The site on this LuxR family transcriptional regulator from Nocardioides posed a problem of mixed chemistry. Its helices and neighbouring loops set leucine and valine side chains among aspartates, small polar residues, an arginine and a histidine, so a binder had to cover nonpolar surface without stranding charged or hydrogen-bonding groups.

Target sequence, possibly a single domain of the protein: MSSNGVASLAPSLVNSPAGSPGFGEVQPPGVTVADTDLVLLSCLADGATLHEVARRLHISHRTASRRLSEICASLGVSRPIQAVAWAARRGLI

Starting binder, a nanobody (VHH): QVQLQESGGGLVQPGGSLRLSCAASGDRDNILYIGWYRQSPGKQRELVATITADDYKAHVYSVKGRFTISRENAKNAWYLQMNSLKPEDTGVYYCHASTLKGEQSWGQGTQVTVSS

In silico complex, binder last:
């Protein structure tokens, strides 16, 4: 149950659990960012709410929140704005 | 199942333009997103741009202002308009579709070469 290690063993951005349609499935070898991740981060950078992101991706708000948490964990940050800033600095968005 | 076929690649001079097309067939009405990816020699395949079913467009920073993803109104084709091309844009460009059922499809790729 307690899988809450503080170590930075976070997987890459593309290492999502299988789940919702069109979300989280592994990309072909050599792809590090999923289409849905680009939409999620770009929408947040544009000032959209997580509800608007979820509607656009045709997923539940809970699924969108989980994915954002996974992205934050994989980047070693705790707040969504930090993930958006990281993506912008690295030339993702 | 969705089948995708890219076209429109070729050899172009720096500063030139190309328009890539992605034609979809089969079960295309369930497409939620289309993404354009590229793979340069010796590098991993990288996302370039994506468009959702409700026409939200997102582009990676390196192509913003130069590339524009778009969709044909009838959902038969998607496009990547590439302007102000640079040698670093050279690579194989792939169209990728994700469907409502979670299925994913790739085209076979089209070569883009930007060289003097």
């Amino acid at each position: 149950m307690s899988s809450n290690g503080v170590a930075s063993l976070a997987p890459s951005l593309v290492n999502s659990p299988a789940g919702s349609p069109g979300f989280g499935e592994v990309q072909p070898p050599g792809v590090t960012v999923a289409d849905t991740d680009l939409v999620l981060l770009s929408c947040l950078a544009d000032g959209a709410t997580l509800h608007e992101v979820a509607r656009r991706l045709h997923i539940s708000h809970r699924t969108a929140s989980r994915r954002l948490s996974e992205i934050c964990a994989s980047l070693g940050v705790s707040r969504p704005i930090q993930a958006v800033a990281w993506a912008a600095r690295r030339g993702l968005i | 199942q969705v089948q995708l076929q890219e076209s429109g690649g070729g050899l172009v001079q720096p500063g030139g333009s190309l328009r890539l097309s992605c034609a979809a067939s089969g079960d295309r009405d369930n497409i939620l997103y289309i993404g354009w990816y590229r793979q340069s020699p010796g590098k991993q395949r990288e996302l370039v741009a994506t468009i959702t079913a409700d026409d939200y467009k997102a582009h990676v920073y390196s192509v913003k202002g130069r590339f524009t993803i778009s969709r044909e109104n009838a959902k038969n084709a998607w496009y990547l308009q590439m302007n102000s091309l640079k040698p670093e844009d050279t690579g194989v460009y792939y169209c990728h579709a994700s469907t409502l059922k979670g299925e994913q499809s790739w085209g076979q790729g089209t070569q883009v070469t930007v060289s003097s």

All structures and binding outcomes here were computational estimates, and none was measured. Residues are numbered sequentially along each chain, without an antibody numbering scheme. Each variant was built on the best design up to that point, called the working design, and compared with it.

The first variant was L32N+Q104K, in CDR1 and CDR3. Neither old residue had contacts to assign, since the starting nanobody could not be placed reliably on the target. The pair ranked better and became the working design. N32 lay against target H58 and hydrogen-bonded to it and to the backbone of target L57, while K104 found no lasting partner. Those polar contacts made N32 the likelier contributor, though neither replacement was tested alone.

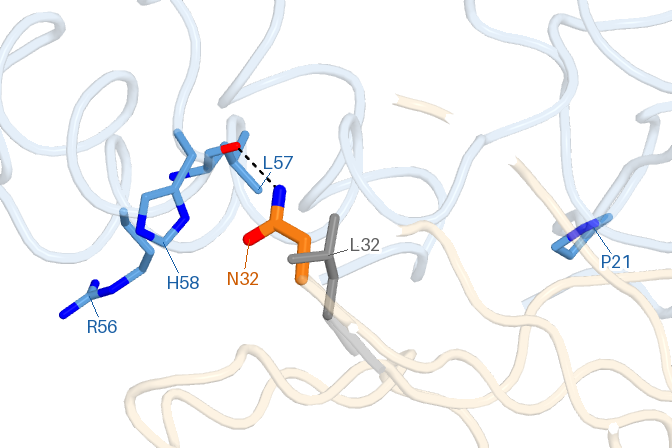
L32N near target R56, L57 and H58, with the old side chain gray, the new one orange and target residues blue. Each close-up shows one of several predicted models, with close polar atoms joined by dashes; only those that persist from model to model count as bonds in the text.

Y33V replaced a CDR1 tyrosine that rested on target D35, T36 and L57. It scored above the working design and was kept. Valine still touched D35 and T36, and the nanobody shifted: its T50 moved from target V39 to L38, its Y56 gained a hydrogen bond to target S42, and its N32 lost contact with target H58. A compact branched side chain may have let the binder settle more favorably against the helix.

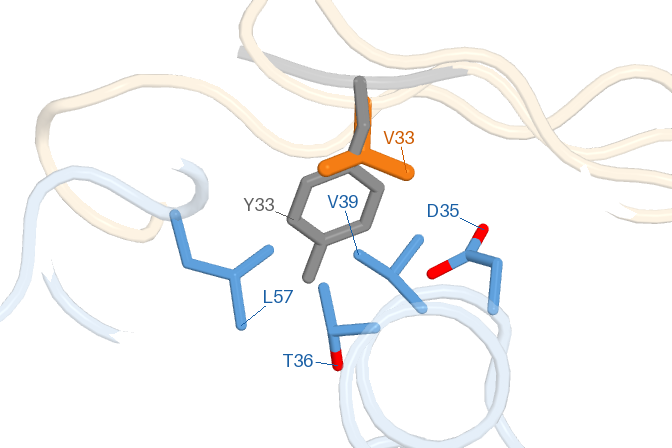
Y33V with target D35, T36, V39 and L57, the old binder laid onto the new pose.

In CDR2, D54T replaced an aspartate that lay against target R56 and formed a salt bridge with it. This variant ranked worse. In a shifted pose, threonine touched target R56 and H58 and hydrogen-bonded to the R56 backbone, while binder T52 lost its contact with that arginine. The neutral contacts apparently did not make up for the charge pair.

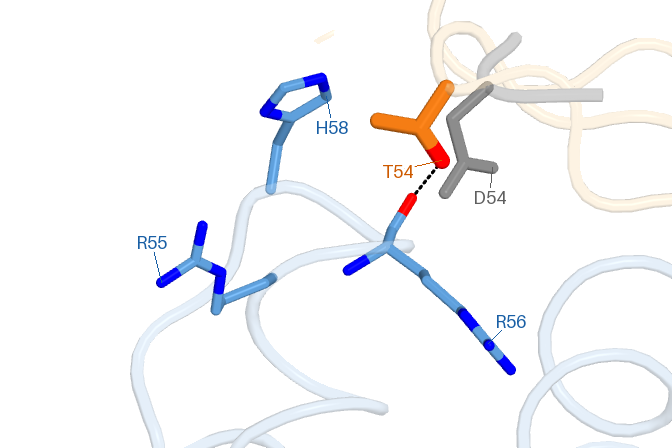
D54T beside target R55, R56 and H58.

T52Q changed the CDR2 threonine that sat against target V39 and R56. The result scored far below the working design and had no reliable binding pose. With no new contacts to inspect, one possible reason was that the longer, more polar glutamine fitted poorly where a short branched residue had been.

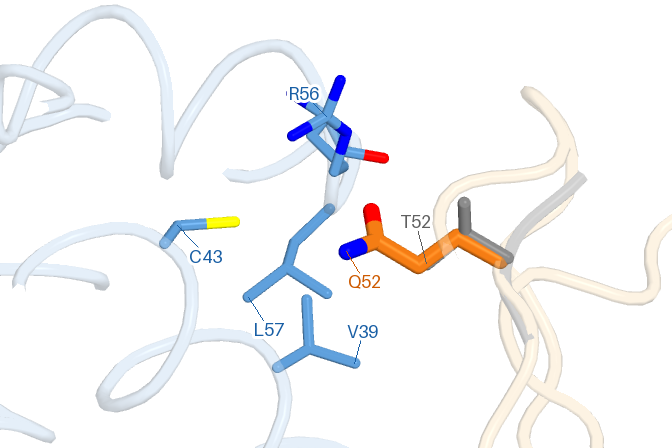
T52Q laid onto the earlier design's pose, with target V39, C43, R56 and L57.

Y56L replaced a CDR2 tyrosine that touched target S42, C43 and R56, with hydrogen bonds to the S42 and C43 backbone and to the S42 and D46 side chains. It ranked far worse, and the complex could no longer be modelled with confidence. Leucine lacks both the ring and the hydroxyl, so it probably could not satisfy this polar patch.

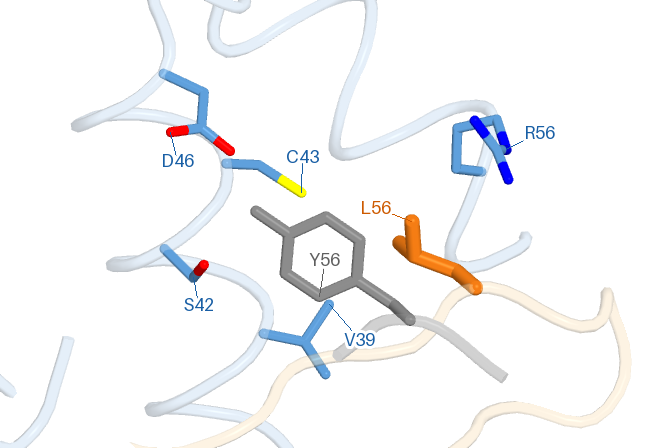
Y56L among target V39, S42, C43, D46 and R56.

Nearby in CDR2, A58W replaced an alanine in contact with target L38. This variant scored far below the working design, with its placement left uncertain. The indole was plausibly too bulky for the space beside the helix.

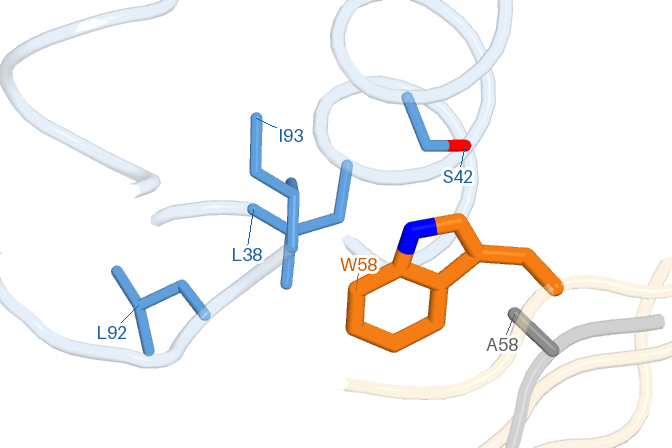
A58W with target L38, S42, L92 and I93.

K101L changed a CDR3 lysine that had no persistent contact with the target. The ranking stayed about the same. Although the pose moved, leucine found no partner either, which suggested that the added nonpolar surface went unused.

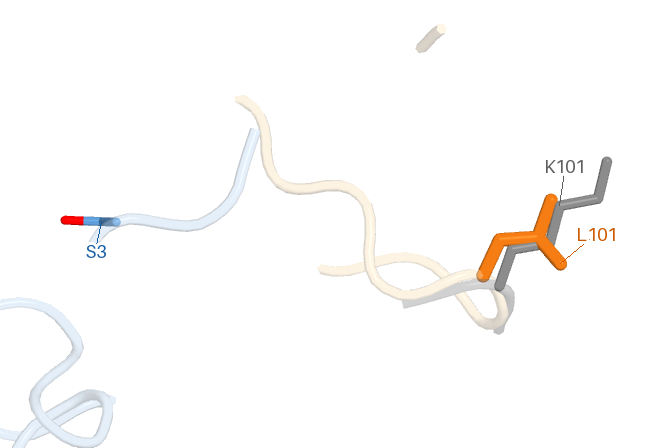
K101L with target S3.

V33H+S98Y replaced the CDR1 valine lying on target D35 and T36 and a CDR3 serine that only grazed the same pair. Together they ranked far worse and gave no dependable pose. Two larger rings may have crowded one stretch of helix, but their effects could not be separated.

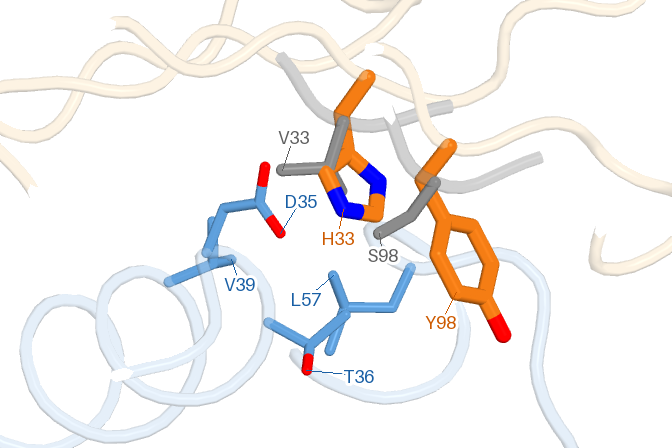
V33H+S98Y near target D35, T36, V39 and L57.

K101G+E103R altered two CDR3 residues, neither regularly in touch with the target. The variant scored about level with the working design. Glycine and arginine also stayed unengaged, so the arrangement of charge here seemed to matter little.

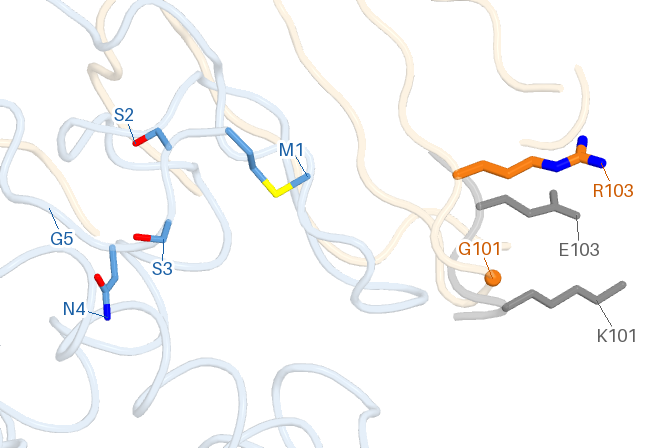
K101G+E103R with target residues M1 through G5.

K101P put proline in place of the same unengaged lysine, and it ranked much the same. The pose shifted without giving proline a steady contact. Restricting the backbone at this point appeared to bring neither benefit nor cost.

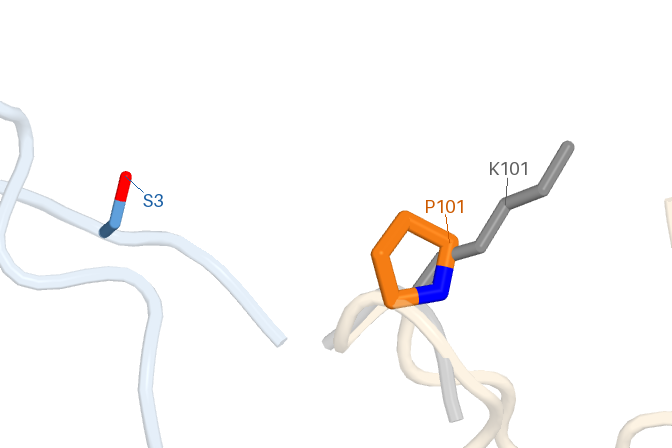
K101P with target S3.

In L100H+K101H, that lysine was replaced along with the CDR3 leucine resting on target H58. The ranking hardly moved. Binder H100 still lay against H58, while H101 held no lasting contact. Histidine presumably covered the target's ring about as well as leucine had.

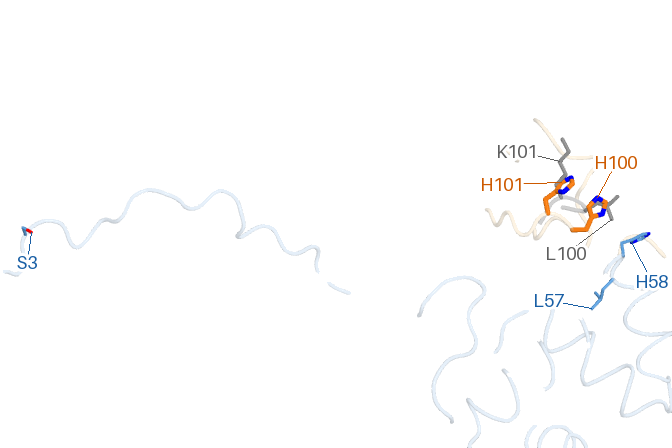
L100H+K101H with target S3, L57 and H58.

Y56W returned to the tyrosine that touched target R56 and hydrogen-bonded to target S42, C43 and D46. It scored below the working design. Tryptophan covered target V39, S42, C43 and R56 but made none of those hydrogen bonds, and in the altered pose binder D54 no longer packed against R56. An aromatic ring seemed to preserve part of the tyrosine's role, more than leucine had, with the hydroxyl probably needed for the rest.

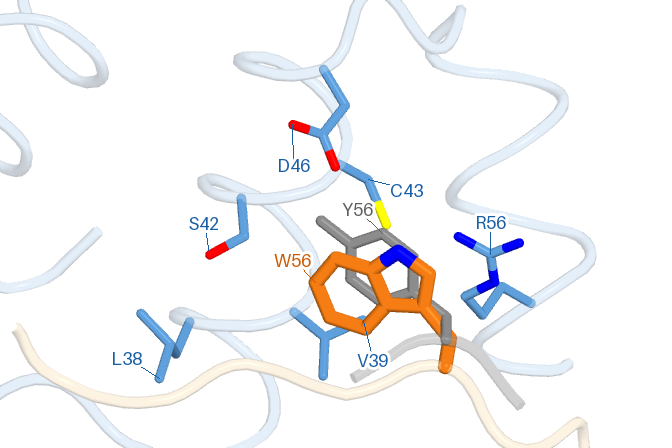
Y56W among target L38, V39, S42, C43, D46 and R56.

E103D shortened a CDR3 glutamate with no regular target partner. This ranked about even with the working design. The pose changed, but aspartate, carrying the same charge, likewise stayed out of the interface.

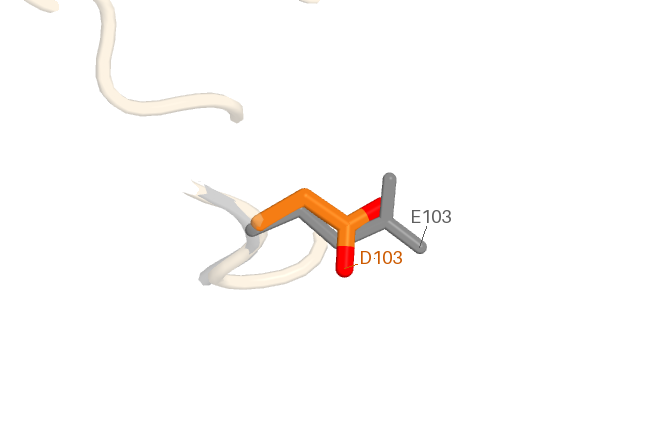
E103D, the old binder laid onto the new pose, with no target residue close enough to draw.

K101R exchanged the unengaged CDR3 lysine for another basic residue and scored about the same. Arginine made no persistent contact, so its additional hydrogen-bond donors apparently offered the target nothing.

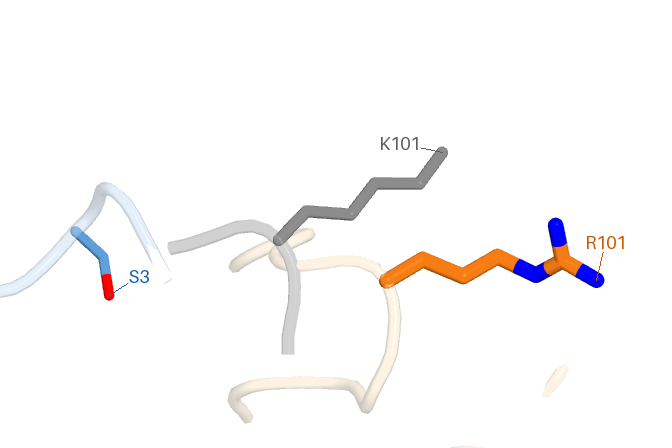
K101R with target S3.

G102D added an acidic side chain at a CDR3 glycine that lacked steady target contacts. The rank was essentially unchanged, and the replacement was not kept. Aspartate found no partner. As the pose adjusted, binder Y56 gained contact with target V39 and binder D54 lost its packing against target R56, with no evident net effect.

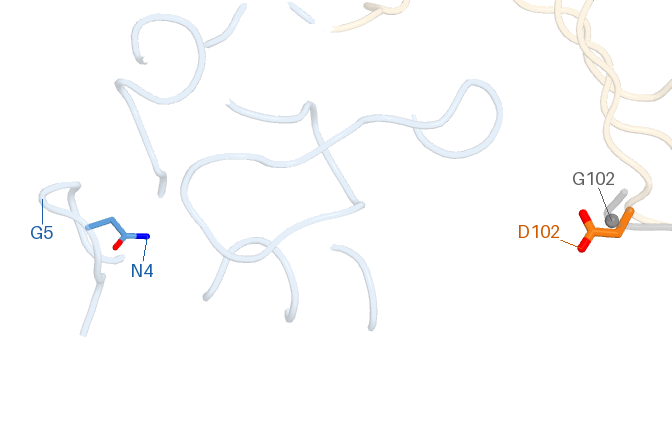
G102D with target N4 and G5.

A58V replaced the CDR2 alanine that touched target L38. The variant ranked far better and became the working design. Valine reached both L38 and S42 on the target, and the accompanying shift brought binder Y56 onto target V39 while taking binder T50 off L38. Valine likely filled a small space that alanine had left partly empty and that could not hold tryptophan.

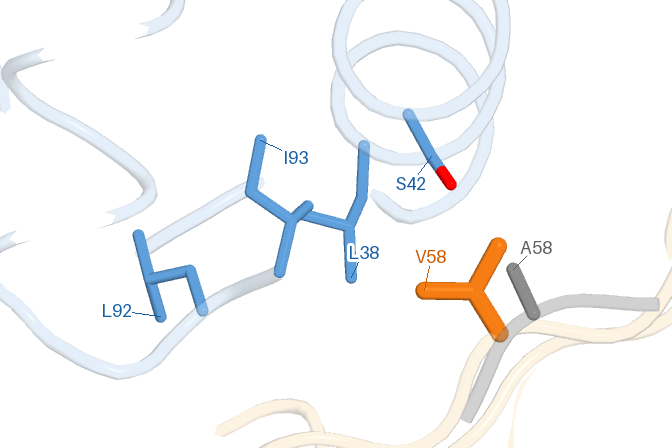
A58V with target L38, S42, L92 and I93.

L100E put an acid in place of the CDR3 leucine lying against target H58. It scored on a par with the new working design. Glutamate kept that contact and added a hydrogen bond to H58, perhaps offset by the cost of drawing a carboxylate out of water.

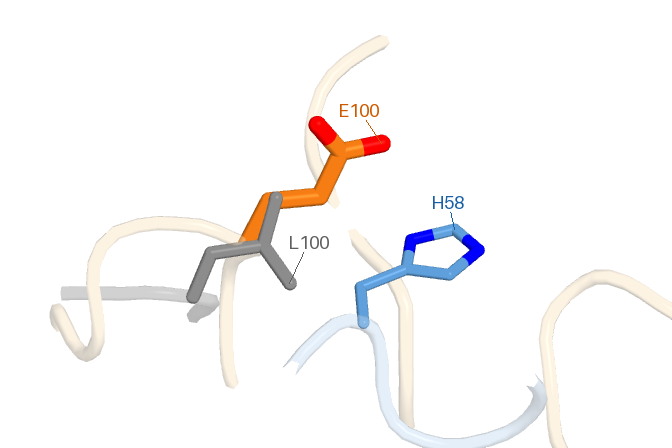
L100E beside target H58.

V33A+G102D trimmed the valine on target D35 and T36 and replaced the unengaged CDR3 glycine. The pair scored far below the working design. A33 only brushed T36, and D102 had no stable partner. Binder V58 gained contact with target V39, but hydrogen bonds were lost from binder Y37 to target D35 and from binder Y56 to the backbone of target S42 and C43. G102D alone had been neutral, albeit before A58V, so the lost valine packing was the likelier cause.

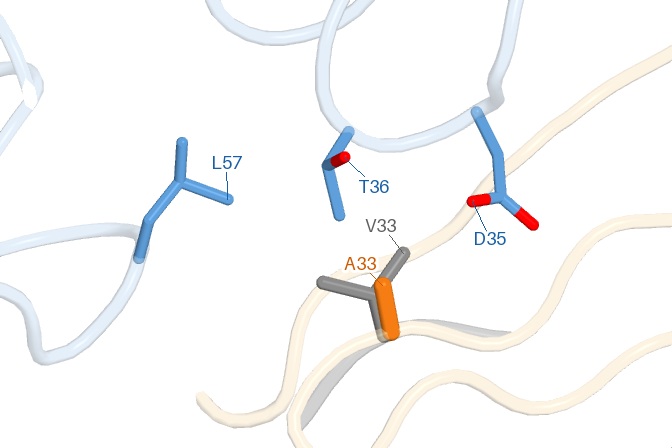
V33A near target D35, T36 and L57.

Y56T replaced the tyrosine that by now covered target V39, S42, C43 and R56 and hydrogen-bonded to S42, C43 and D46. It ranked far worse. Threonine made only glancing contact with target V39, C43 and R56. Binder V58 picked up V39, but R56 lost its contact with binder T52 and its salt bridge with binder D54. A hydroxyl on so short a side chain probably could not reach the tyrosine's partners.

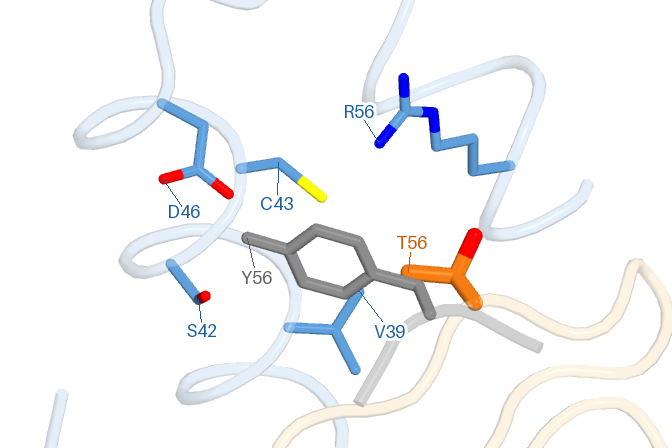
Y56T among target V39, S42, C43, D46 and R56.

The best design overall carried L32N+Y33V+A58V+Q104K. It ranked far better than the start and had a confidently predicted interface.

Final sequence: QVQLQESGGGLVQPGGSLRLSCAASGDRDNINVIGWYRQSPGKQRELVATITADDYKVHVYSVKGRFTISRENAKNAWYLQMNSLKPEDTGVYYCHASTLKGEKSWGQGTQVTVSS

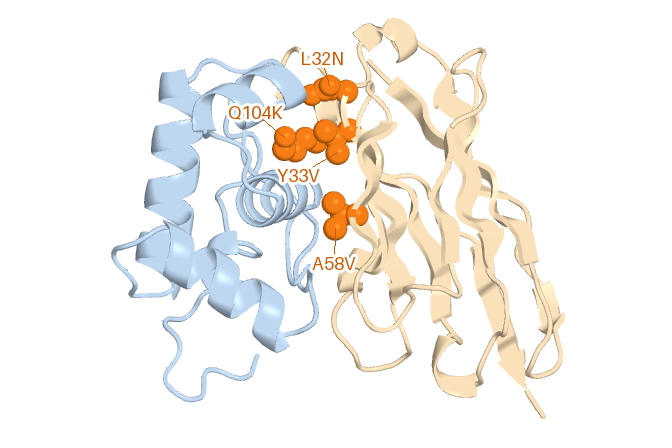
The whole final complex, with the target pale blue, the binder pale orange and side chains that differ from the start as orange spheres.

For this target, the predictions favored closely fitted side chains along the helix running from D35 to D46. Binder position 56 did best with tyrosine, whose ring supplied packing while its hydroxyl could reach target S42, C43 and D46. Valine was preferred at binder position 33, against target D35 and T36, and at 58, against target L38 and S42. A short T52 and an acidic D54 on the binder suited target R56, and the binder's polar N32 bonded to the backbone of target L57.

Binder residues that were never varied carried much of the remaining modelled interface. Y37 and H96 hydrogen-bonded to target D35, and L47 lay on target D35 and L38. The binder's Q44, R45 and W106 met the target loop from G30 to T32, while its V60 and Y61 met target L92 and G91.

The predictions were largely indifferent to the replacements tried at binder positions 100 to 103. They disfavored losing the tyrosine at 56 or the charge at 54, lengthening 52 to glutamine, placing tryptophan at 58 and, less certainly, making 33 much larger or smaller than valine.